# A nanobody on the strands and loops of a thioesterase domain

Picture the patch of target that this binder covers: a floor of neighboring strands, edged by loops. The target is a thioesterase domain-containing protein, and the binder is a nanobody, a single antibody domain that reaches out with three loops, CDR1 to CDR3. Structures and outcomes alike were computed, each design being judged on its modelled interface; nothing here was measured.

Target sequence: MSTLAIESEFCLDQGFELVDHGEGWTTLACYVRARHANRHGNAHGGLLAALLDTSMGMAVRTSGRVDNLGTASLTVNYLKPARGRIAVHARVRRCGRTLAFCEAEARNGDDDVVATASAVFAVAPGAV

Starting nanobody: QVKLQQSGGGLVQPGGSLRLSCAASESLHYFYTMGWYRQAPGNQRELVATIIVAVGIKYADSVKGRFTISRDNAKNTVYLQMNNLEPGDTAVYYCNLKRGRIGEPREEYWGQGTQVTVSS

This is the structural model for those sequences.
């Protein structure tokens, strides 16, 4: 895979954007729209969880050494209501032969952390 | 060690304009926040403007509509265009860049400061 891109129809339908990436990390963004939000205009926790999960999962793919087989666990702490444009910064904390461990944080337009996350992904060695 | 070199300050009449520059010794690509603060004598340092990468730009209420923050990634330089300057804008202006993704050492860098004086 020569170019990292968001390919999931679900993620594209939500308007997830890959803003930047490097070895072991990604930055994604999403603008919270009415369809993503509760009646008060704040992001649904599921939207944030999806953005965080996608960001961490794509960070695993930046290593070039493993295939990401899917999320094994995801933990999200919601710290503040989220509105408007949200950016997620994600990184690989550790990547072994069968598991990758990641962490991420989501920030709003005031540079407040609105959520944090950790995840474990099942992985397999990529090209040998 | 990242170095930030500021330029562009000085003395200006009310209503005038200045552009501040802050050149980084490394690529702006790795910074998640790039901004300007100011400090007048006897006051605490206050945020003027900041770029929050992937999210947007935040301005202090006192400068909205008059100041514009921007950057030039090819020159590794952050700018503050200051228009319609008022005596209350007199201060030392500092650029501030932050990097360090989650789980990395958090690093914050400050420029040396530049005096902006708006005569009354």
């Amino acid at each position: 895979m020569s170019t990292l891109a968001i390919e999931s129809e679900f993620c594209l339908d939500q308007g997830f954007e890959l803003v930047d990436h490097g070895e072991g990390w990604t930055t994604l963004a999403c603008y919270v729209r009415a369809r993503h939000a509760n009646r008060h205009g704040n992001a649904h926790g599921g939207l944030l969880a999806a953005l965080l999960d996608t960001s961490m999962g794509m960070a695993v793919r930046t290593s070039g050494r493993v295939d990401n087989l899917g999320t094994a666990s995801l933990t999200v702490n919601y710290l503040k209501p989220a509105r408007g444009r949200i950016a997620v910064h994600a990184r690989v904390r550790r990547c072994g032969r069968t598991l990758a461990f990641c962490e991420a944080e989501a920030r709003n337009g005031d540079d407040d952390v609105v959520a944090t996350a950790s995840a474990v992904f099942a992985v397999a060695p990529g090209a040998v | 060690q990242v170095k930030l070199q500021q330029s562009g300050g000085g003395l200006v009449q009310p209503g005038g304009s200045l552009r501040l520059s802050c050149a980084a010794s490394e690529s702006l690509h790795y910074f998640y926040t790039m901004g300007w603060y100011r400090q007048a004598p006897g006051n605490q340092r206050e945020l003027v403007a900041t770029i929050i990468v992937a999210v947007g730009i935040k301005y202090a209420d006192s400068v909205k509509g008059r100041f514009t923050i921007s950057r030039d990634n090819a020159k590794n330089t952050v700018y503050l265009q200051m228009n319609n300057l008022e005596p209350g804008d007199t201060a030392v202006y500092y650029c501030n860049l932050k990097r360090g993704r989650i789980g990395e050492p958090r690093e914050e860098y400050w420029g040396q400061g530049t005096q902006v004086t708006v005569s009354s």

Numbers run sequentially along each chain, not by an antibody scheme. On the target's strands, Val19, Trp25, Ala87 and Ala90 offer greasy or aromatic surface, while Arg85, Arg91, Arg107, Glu103 and Glu105 bring charges of both signs. The loops add Asn108, Gly109 and two acids, Asp110 and Asp111. The starting nanobody had no reliable predicted placement on this surface, so its contacts could not be read.

## His29Lys + Val55Trp

The first mutant changed CDR1 and CDR2 together. His29Lys exchanged a histidine for a longer, positively charged chain, and Val55Trp exchanged a small greasy residue for a large aromatic one. With no trusted pose, the old contacts were unknown.

The mutant was disfavored by the calculation, and the start remained the running best. The new pose was no more trustworthy, so the contacts cannot explain the result.

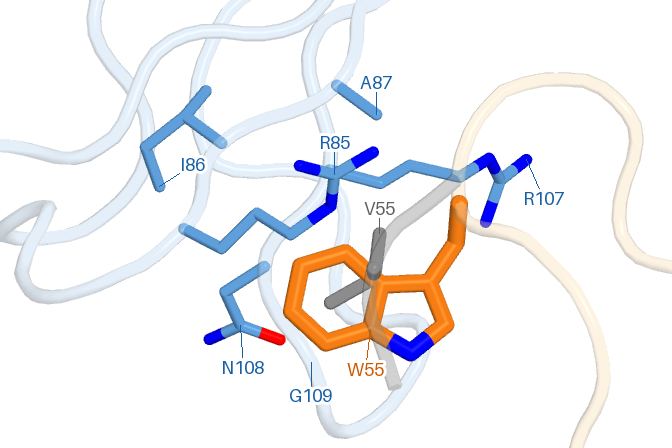
Close-up of Val55Trp, with the old side chain gray, the new one orange and target residues, including Arg85, Ala87 and Asn108, blue. These views use one predicted model apiece and draw its polar contacts as dashes; only those that persist from model to model count as bonds in the text.

## Tyr32His + Ile52Val + Val55Lys + Gly103Gln

This mutant touched all three loops. Tyr32His made a CDR1 aromatic smaller and more polar, Ile52Val trimmed a CDR2 side chain, Val55Lys put a charge where a greasy residue had been, and Gly103Gln gave CDR3 a polar side chain where it had none. The old contacts were still unreadable.

It came out behind in the prediction, and none of the four substitutions was kept. Again no dependable interface emerged, so blame cannot be assigned.

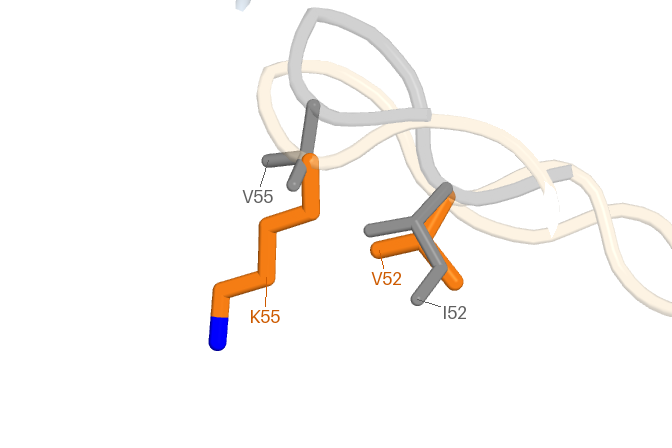
Close-up of Val55Lys and Ile52Val, the old binder laid onto the new pose, with no target residue close enough to be drawn.

## Lys58Asp + Arg101Lys

Here Lys58Asp reversed a charge in CDR2, while Arg101Lys kept the charge in CDR3 but changed the group that carries it. Neither old residue had a readable contact.

This mutant was predicted to bind more weakly than the running best, which stayed as it was. With no trustworthy pose, the reason remains open.

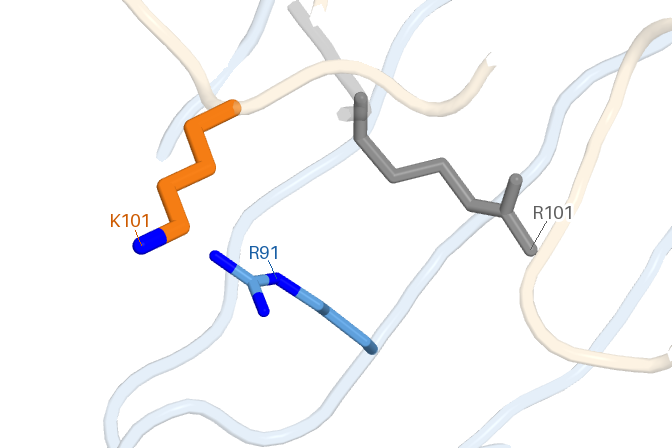
Close-up of Arg101Lys, the old binder laid onto the new pose, with the target's Arg91.

## Arg101Leu + Gly103Phe + Glu104Asp

Three CDR3 positions changed at once. Arg101Leu replaced a charge with a greasy side chain, Gly103Phe introduced an aromatic ring, and Glu104Asp shortened an acid. The running best still offered no contacts to compare.

The mutant was favored by the calculation, and all three substitutions were carried forward. Now there was an interface to read. Leu101 lay against the target's His89, Arg91 and Glu105, and Phe103 against its Glu103 and Thr116. Asp104 formed salt bridges with Arg91 and Arg93, although it also sat near the like-charged Glu103. Greasy contact plus charge pairing probably helped, but the three effects cannot be separated.

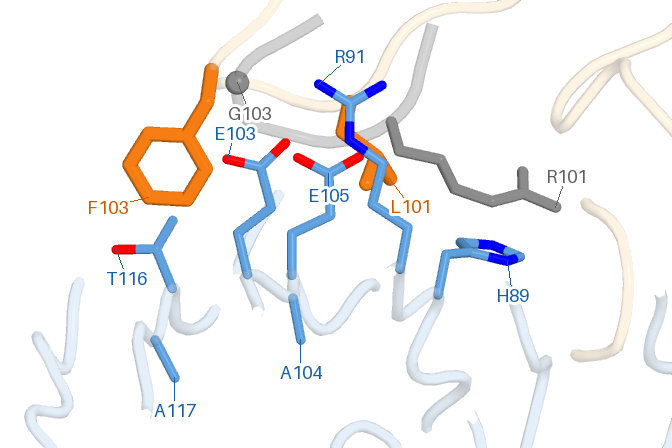
Close-up of Gly103Phe and Arg101Leu, the old binder laid onto the new pose, near the target's His89, Arg91, Glu103 and Thr116.

## Tyr30Leu + Tyr32His + Phe103Lys

In CDR1, Tyr30 made only slight contact with the target's Trp25, and Tyr32 packed against His89 and Arg107. In CDR3, Phe103 covered Glu103 and Thr116. The substitutions were Tyr30Leu, Tyr32His and Phe103Lys.

The calculation placed this mutant about level with the running best, and nothing was carried forward. Leu30 and His32 kept their predecessors' contacts. Lys103 only grazed the target's Glu105 and Ser118. Elsewhere, Lys98 gained a salt bridge with Asp111, while Asp104 lost its bridge to Arg91 and Leu101 its packing there. Gains and losses may simply have offset one another.

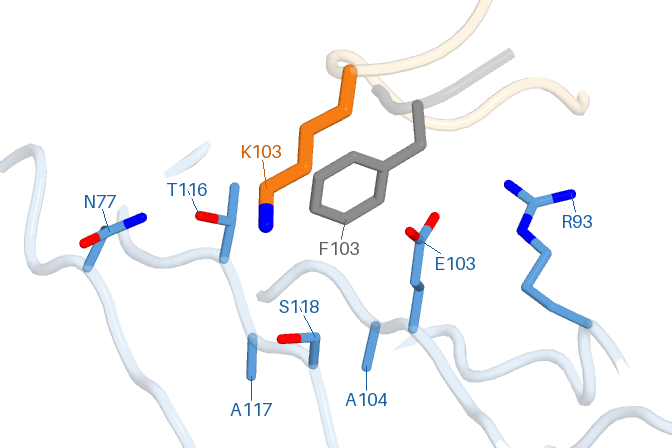
Close-up of Phe103Lys near the target's Arg93, Glu103, Thr116 and Ser118.

## Ile52Thr + Phe103Leu + Asp104Glu

Ile52 in CDR2 rested on the target's Gly109, Asp110 and Asp111. Phe103 still covered Glu103 and Thr116, and Asp104 still paired with Arg91 and Arg93. This mutant combined Ile52Thr, Phe103Leu and Asp104Glu.

It was predicted to bind far more weakly, and the running best held. The reliable pose vanished. Losing greasy surface at position 52 may have contributed, but this mutant alone cannot single out one substitution.

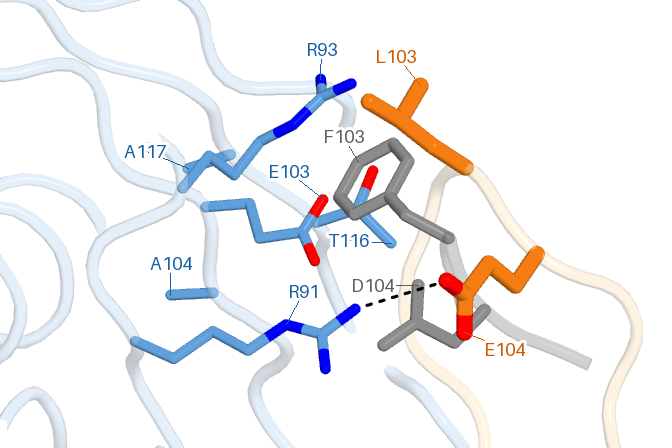
Close-up of Phe103Leu and Asp104Glu near the target's Arg91, Arg93, Glu103 and Thr116.

## Tyr32Val + Val55Ile

Tyr32 packed on the target's His89 and Arg107, and Val55 on Arg85, Ala87, Asn108 and Gly109. Tyr32Val removed an aromatic ring, while Val55Ile slightly enlarged a greasy side chain.

This pair came out ahead in the prediction, and both substitutions were carried forward. Val32 and Ile55 touched the same target residues as before. Around them, Lys98 gained a salt bridge with Asp111, while His29 lost a hydrogen bond to Asp20. Isoleucine's extra bulk may have filled its site a little better, though the pair cannot be untangled.

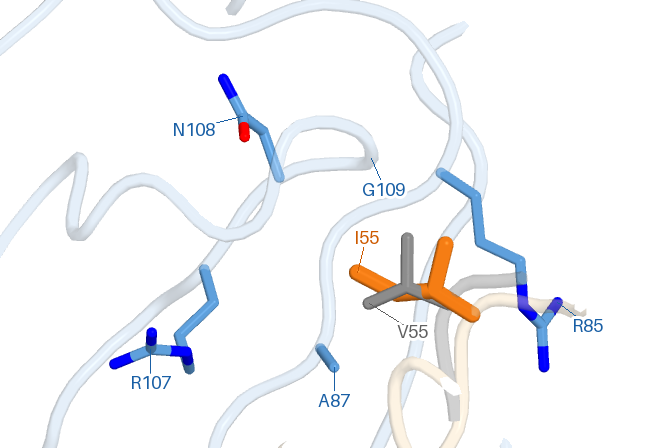
Close-up of Val55Ile near the target's Arg85, Ala87, Arg107, Asn108 and Gly109.

## Ile55Thr + Ile102Val

Ile55 was packed as just described. Ile102, in CDR3, packed across the target's His89, Ala90, Arg91, Glu103 and Ala104, and its backbone hydrogen-bonded to Arg91 and Glu105. Ile55Thr added polarity; Ile102Val removed a little bulk.

The mutant was strongly disfavored by the calculation, and the running best was unchanged. No dependable pose survived. Both substitutions cut greasy surface, a plausible but unproven cause.

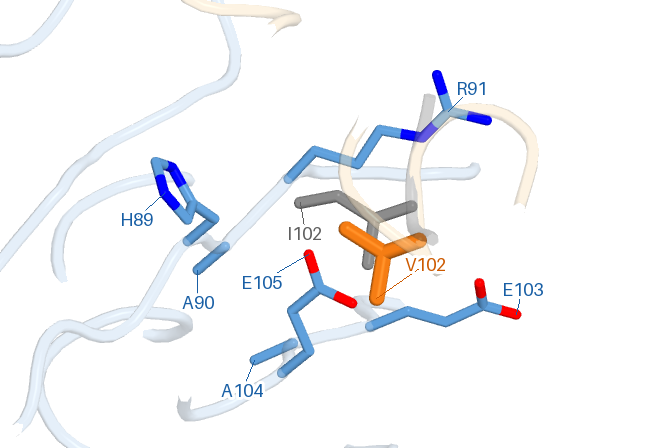
Close-up of Ile102Val near the target's His89, Ala90, Arg91, Glu103 and Glu105.

## Thr33Val + Ala54Gly + Gly100Thr + Ile102Thr

Thr33 hydrogen-bonded to the target's Asp111. Ala54 packed on Val19 while its backbone bonded to Arg85. Gly100 made slight contact with Glu105, and Ile102 kept its broad packing. The mutant carried Thr33Val, Ala54Gly, Gly100Thr and Ile102Thr.

It was predicted to bind more weakly, and none of the changes was kept. Val33 still touched Asp111 but without the hydrogen bond, and Gly54 kept only the backbone bond. Thr100 gained packing on Arg91, while Thr102 retained only faint contacts. The likeliest reason is the lost greasy packing, especially at 102.

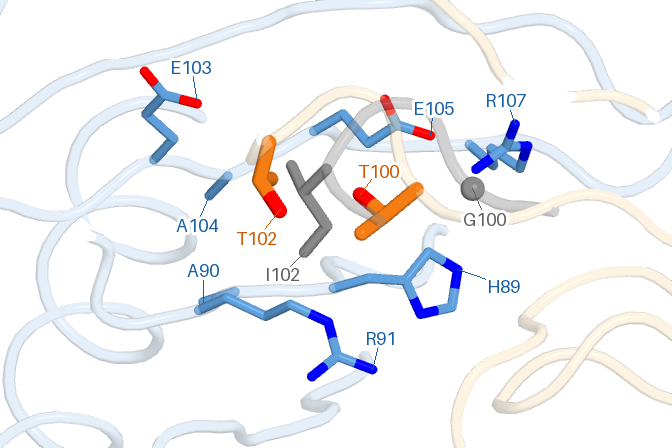
Close-up of Ile102Thr and Gly100Thr near the target's His89, Arg91, Glu103 and Glu105.

## Arg99Pro + Ile102Met + Asp104Glu + Glu108Asp

All four changes fell in CDR3. Arg99 and Glu108 had no steady target contact, Ile102 had its broad packing, and Asp104 held a salt bridge with Arg93. The substitutions were Arg99Pro, Ile102Met, Asp104Glu and Glu108Asp.

The calculation favored this mutant, and all four were carried forward. Met102 now packed on the target's Trp25 and Arg91. Leu101 gained packing on Arg91 and Glu103 and a backbone hydrogen bond to Arg91. Glu104 lost the salt bridge, and positions 99 and 108 still made no steady contact. Long, greasy methionine may suit Trp25, but the gain belongs to the set.

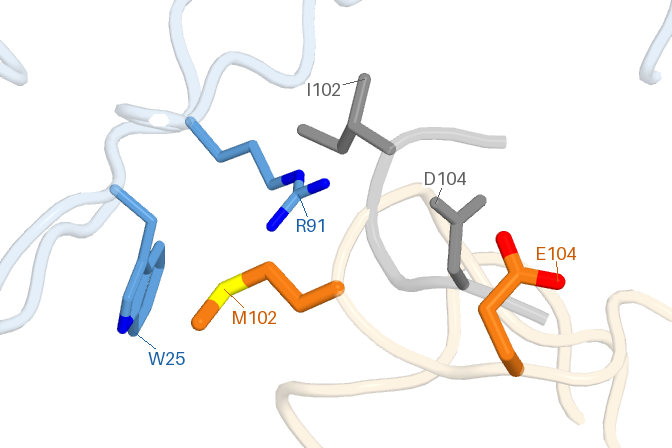
Close-up of Ile102Met and Asp104Glu, the old binder laid onto the new pose, near the target's Trp25 and Arg91.

## Ala54Gln + Ile55Gln

Ala54 packed on the target's Val19 and made its backbone bond to Arg85. Its neighbor Ile55 packed on Arg85, Ile86, Ala87 and Asn108. Ala54Gln and Ile55Gln made both side chains long and polar.

The prediction put this mutant far behind, so the running best stood. The trusted pose was lost. Glutamine's polar end probably sat poorly where greasy contact had been.

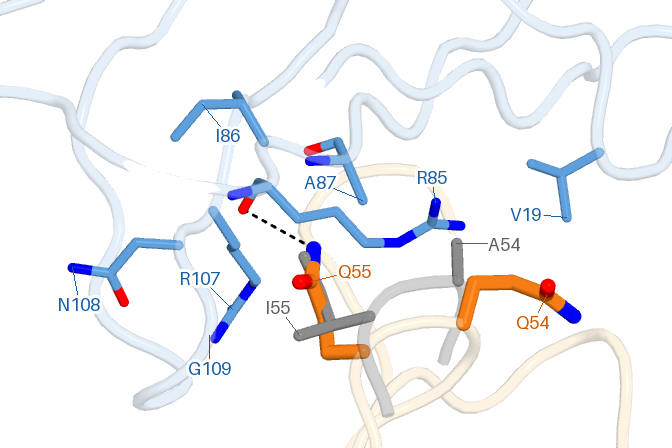
Close-up of Ile55Gln and Ala54Gln near the target's Val19, Arg85, Ala87 and Asn108.

## His29Phe + Ile52Lys + Ile55Glu

His29 packed on the target's Trp25, Ile52 on Asp111, and Ile55 on the same patch as before. His29Phe introduced a greasier ring, while Ile52Lys and Ile55Glu introduced opposite charges.

This mutant was predicted to bind far more weakly and was set aside. On paper, Lys52 might have attracted Asp111 and Glu55 might have attracted Arg85, yet no reliable pose remained. Burying charge in place of greasy contact may have cost more than any attraction returned.

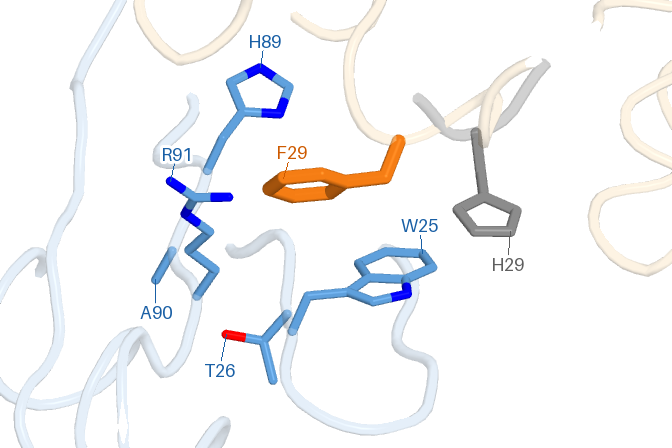
Close-up of His29Phe near the target's Trp25, His89, Ala90 and Arg91.

## Ala54Val + Ile55Phe + Lys58Leu + Leu101Ile

Ala54 and Ile55 had their established contacts, Lys58 formed a salt bridge with the target's Asp110, and Leu101 packed on Arg91, Glu103, Ala104 and Glu105. The substitutions were Ala54Val, Ile55Phe, Lys58Leu and Leu101Ile.

The mutant came out behind in the prediction, and all four were dropped. Val54 and Phe55 actually touched more of the target. Leu58, however, had no steady contact, Ile101 lost its hold on Arg91, and Thr33 lost its hydrogen bond to Asp111. Losing the charge pair at 58 is a reasonable suspect: leucine cannot replace it.

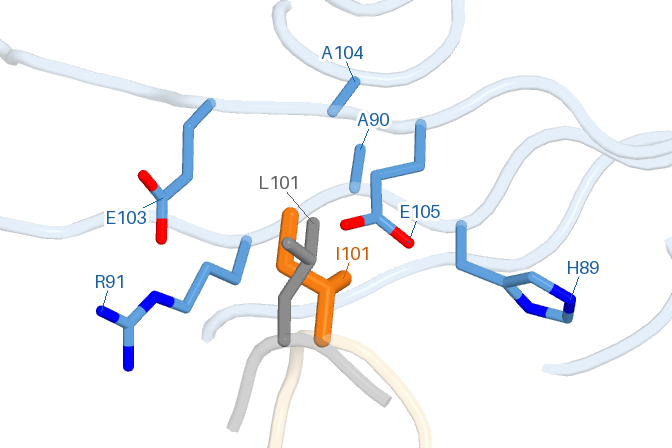
Close-up of Leu101Ile near the target's His89, Ala90, Arg91, Glu103 and Glu105.

## Thr33Ser + Phe103Leu

Thr33 hydrogen-bonded to the target's Asp111, while Phe103 no longer had a steady contact. Thr33Ser kept the hydroxyl on a smaller side chain, and Phe103Leu swapped the ring for a smaller greasy group.

The pair was predicted to bind more tightly, and both were carried forward. Ser33 kept the bond to Asp111, and Leu103 still made no steady contact. Nearby, Lys98 packed on Asp111, and Arg106 moved its salt bridge from Glu105 to Glu103. These shifts do not clearly explain the gain.

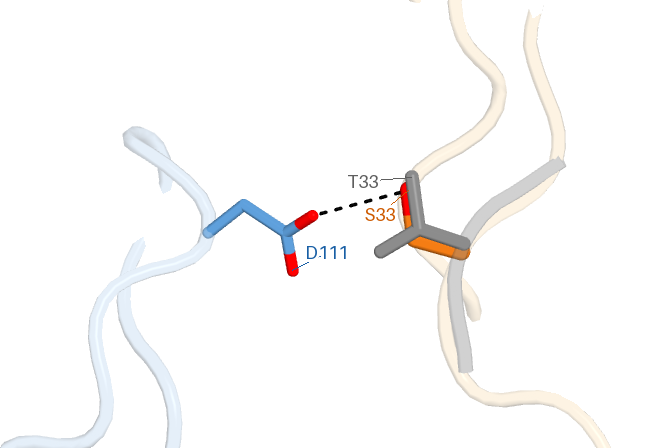
Close-up of Thr33Ser near the target's Asp111.

## Ser33Tyr + Ile55Leu

Ser33 held its hydrogen bond to the target's Asp111, and Ile55 packed on Ala87, Asn108 and Gly109. Ser33Tyr added a large ring, while Ile55Leu rearranged the same number of carbons.

The calculation disfavored this mutant, and the running best stayed put. Tyr33 packed on Asp111 without the hydrogen bond. Leu55 reached more residues, and Lys58 gained a hydrogen bond to Gly109's backbone. The wider contact did not pay; the lost bond at 33 may be part of the reason.

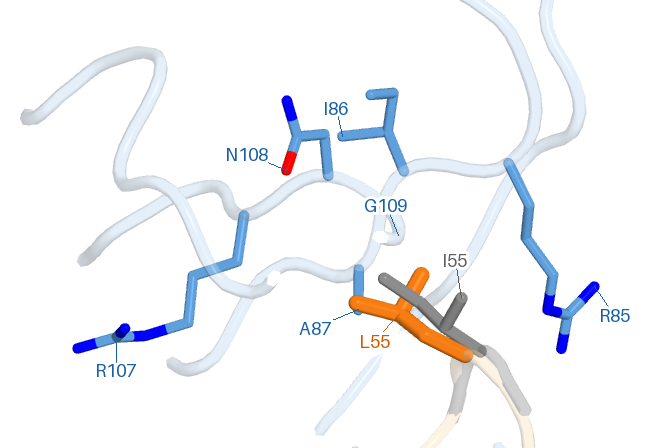
Close-up of Ile55Leu near the target's Arg85, Ala87, Arg107, Asn108 and Gly109.

## His29Leu + Ile55Glu + Met102Val

His29 hydrogen-bonded to the target's Asp20 and packed on Trp25, Ile55 kept its greasy patch, and Met102 packed on Trp25 and Arg91. His29Leu removed a polar ring, Ile55Glu introduced a charge, and Met102Val shortened a long side chain.

The mutant was predicted to bind far more weakly, and nothing was carried forward. The dependable pose disappeared. Glutamate at the greasy site is a likely contributor, but all three substitutions removed an established partner.

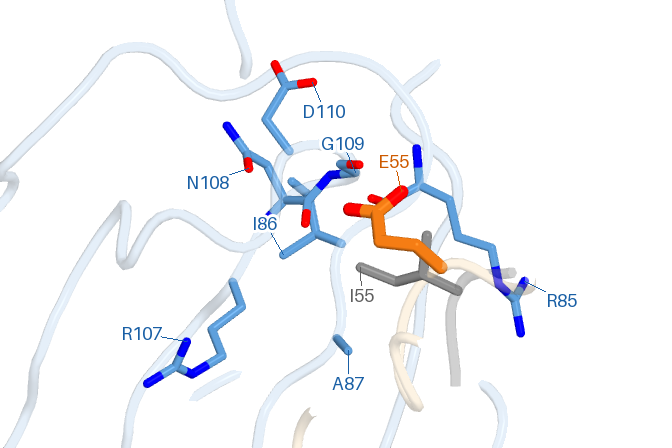
Close-up of Ile55Glu, the variant laid onto the earlier design's pose, near the target's Arg85, Ala87, Asn108 and Asp110.

## The design that stood at the end

The overall best was therefore the Thr33Ser + Phe103Leu mutant, with the earlier carried changes beneath it. It was predicted to bind far more tightly than the start, through a confidently modelled interface.

Final nanobody: QVKLQQSGGGLVQPGGSLRLSCAASESLHYFVSMGWYRQAPGNQRELVATIIVAIGIKYADSVKGRFTISRDNAKNTVYLQMNNLEPGDTAVYYCNLKPGLMLEPREDYWGQGTQVTVSS

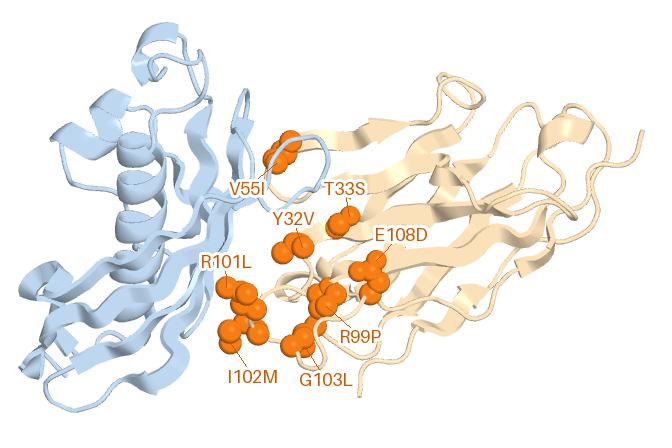
The whole final complex, target pale blue and binder pale orange, with side chains that differ from the start shown as orange spheres.

## What this target wants from a binder

The predictions favor a greasy CDR2 center. At position 55, isoleucine served best against Ala87, Asn108 and Gly109; mutants with threonine, glutamine or glutamate there all fell far behind, and larger or reshaped greasy groups brought no gain. Isoleucine at 52 also looks worth keeping. Phe103Leu and Asp104Glu, which failed alongside Ile52Thr, each later sat in a favored mutant, which casts suspicion on the threonine, though the backgrounds differed. Alanine at 54 suits its spot beside Val19, and no replacement improved on it.

Around that center, the predictions favor matched polar partners: a small hydroxyl at 33 for Asp111, lysine at 58 for Asp110, arginine at 106 for Glu103, and histidine at 29 for Asp20 and Trp25. The evidence for 29 and 58 comes only from combined changes.

In CDR3, leucine at 101 and methionine at 102 cover Arg91, with methionine also reaching Trp25. Valine or threonine at 102 appeared only in disfavored mutants. Positions 103 and 104 tolerated more than one side chain, so their roles remain unsettled.

What to avoid, then, is polarity or charge in the greasy CDR2 center, and the loss of a charge or hydrogen-bond partner facing the acidic loop. Nor should more contact be mistaken for a better design: several mutants touched more of the target and were still predicted to bind more weakly.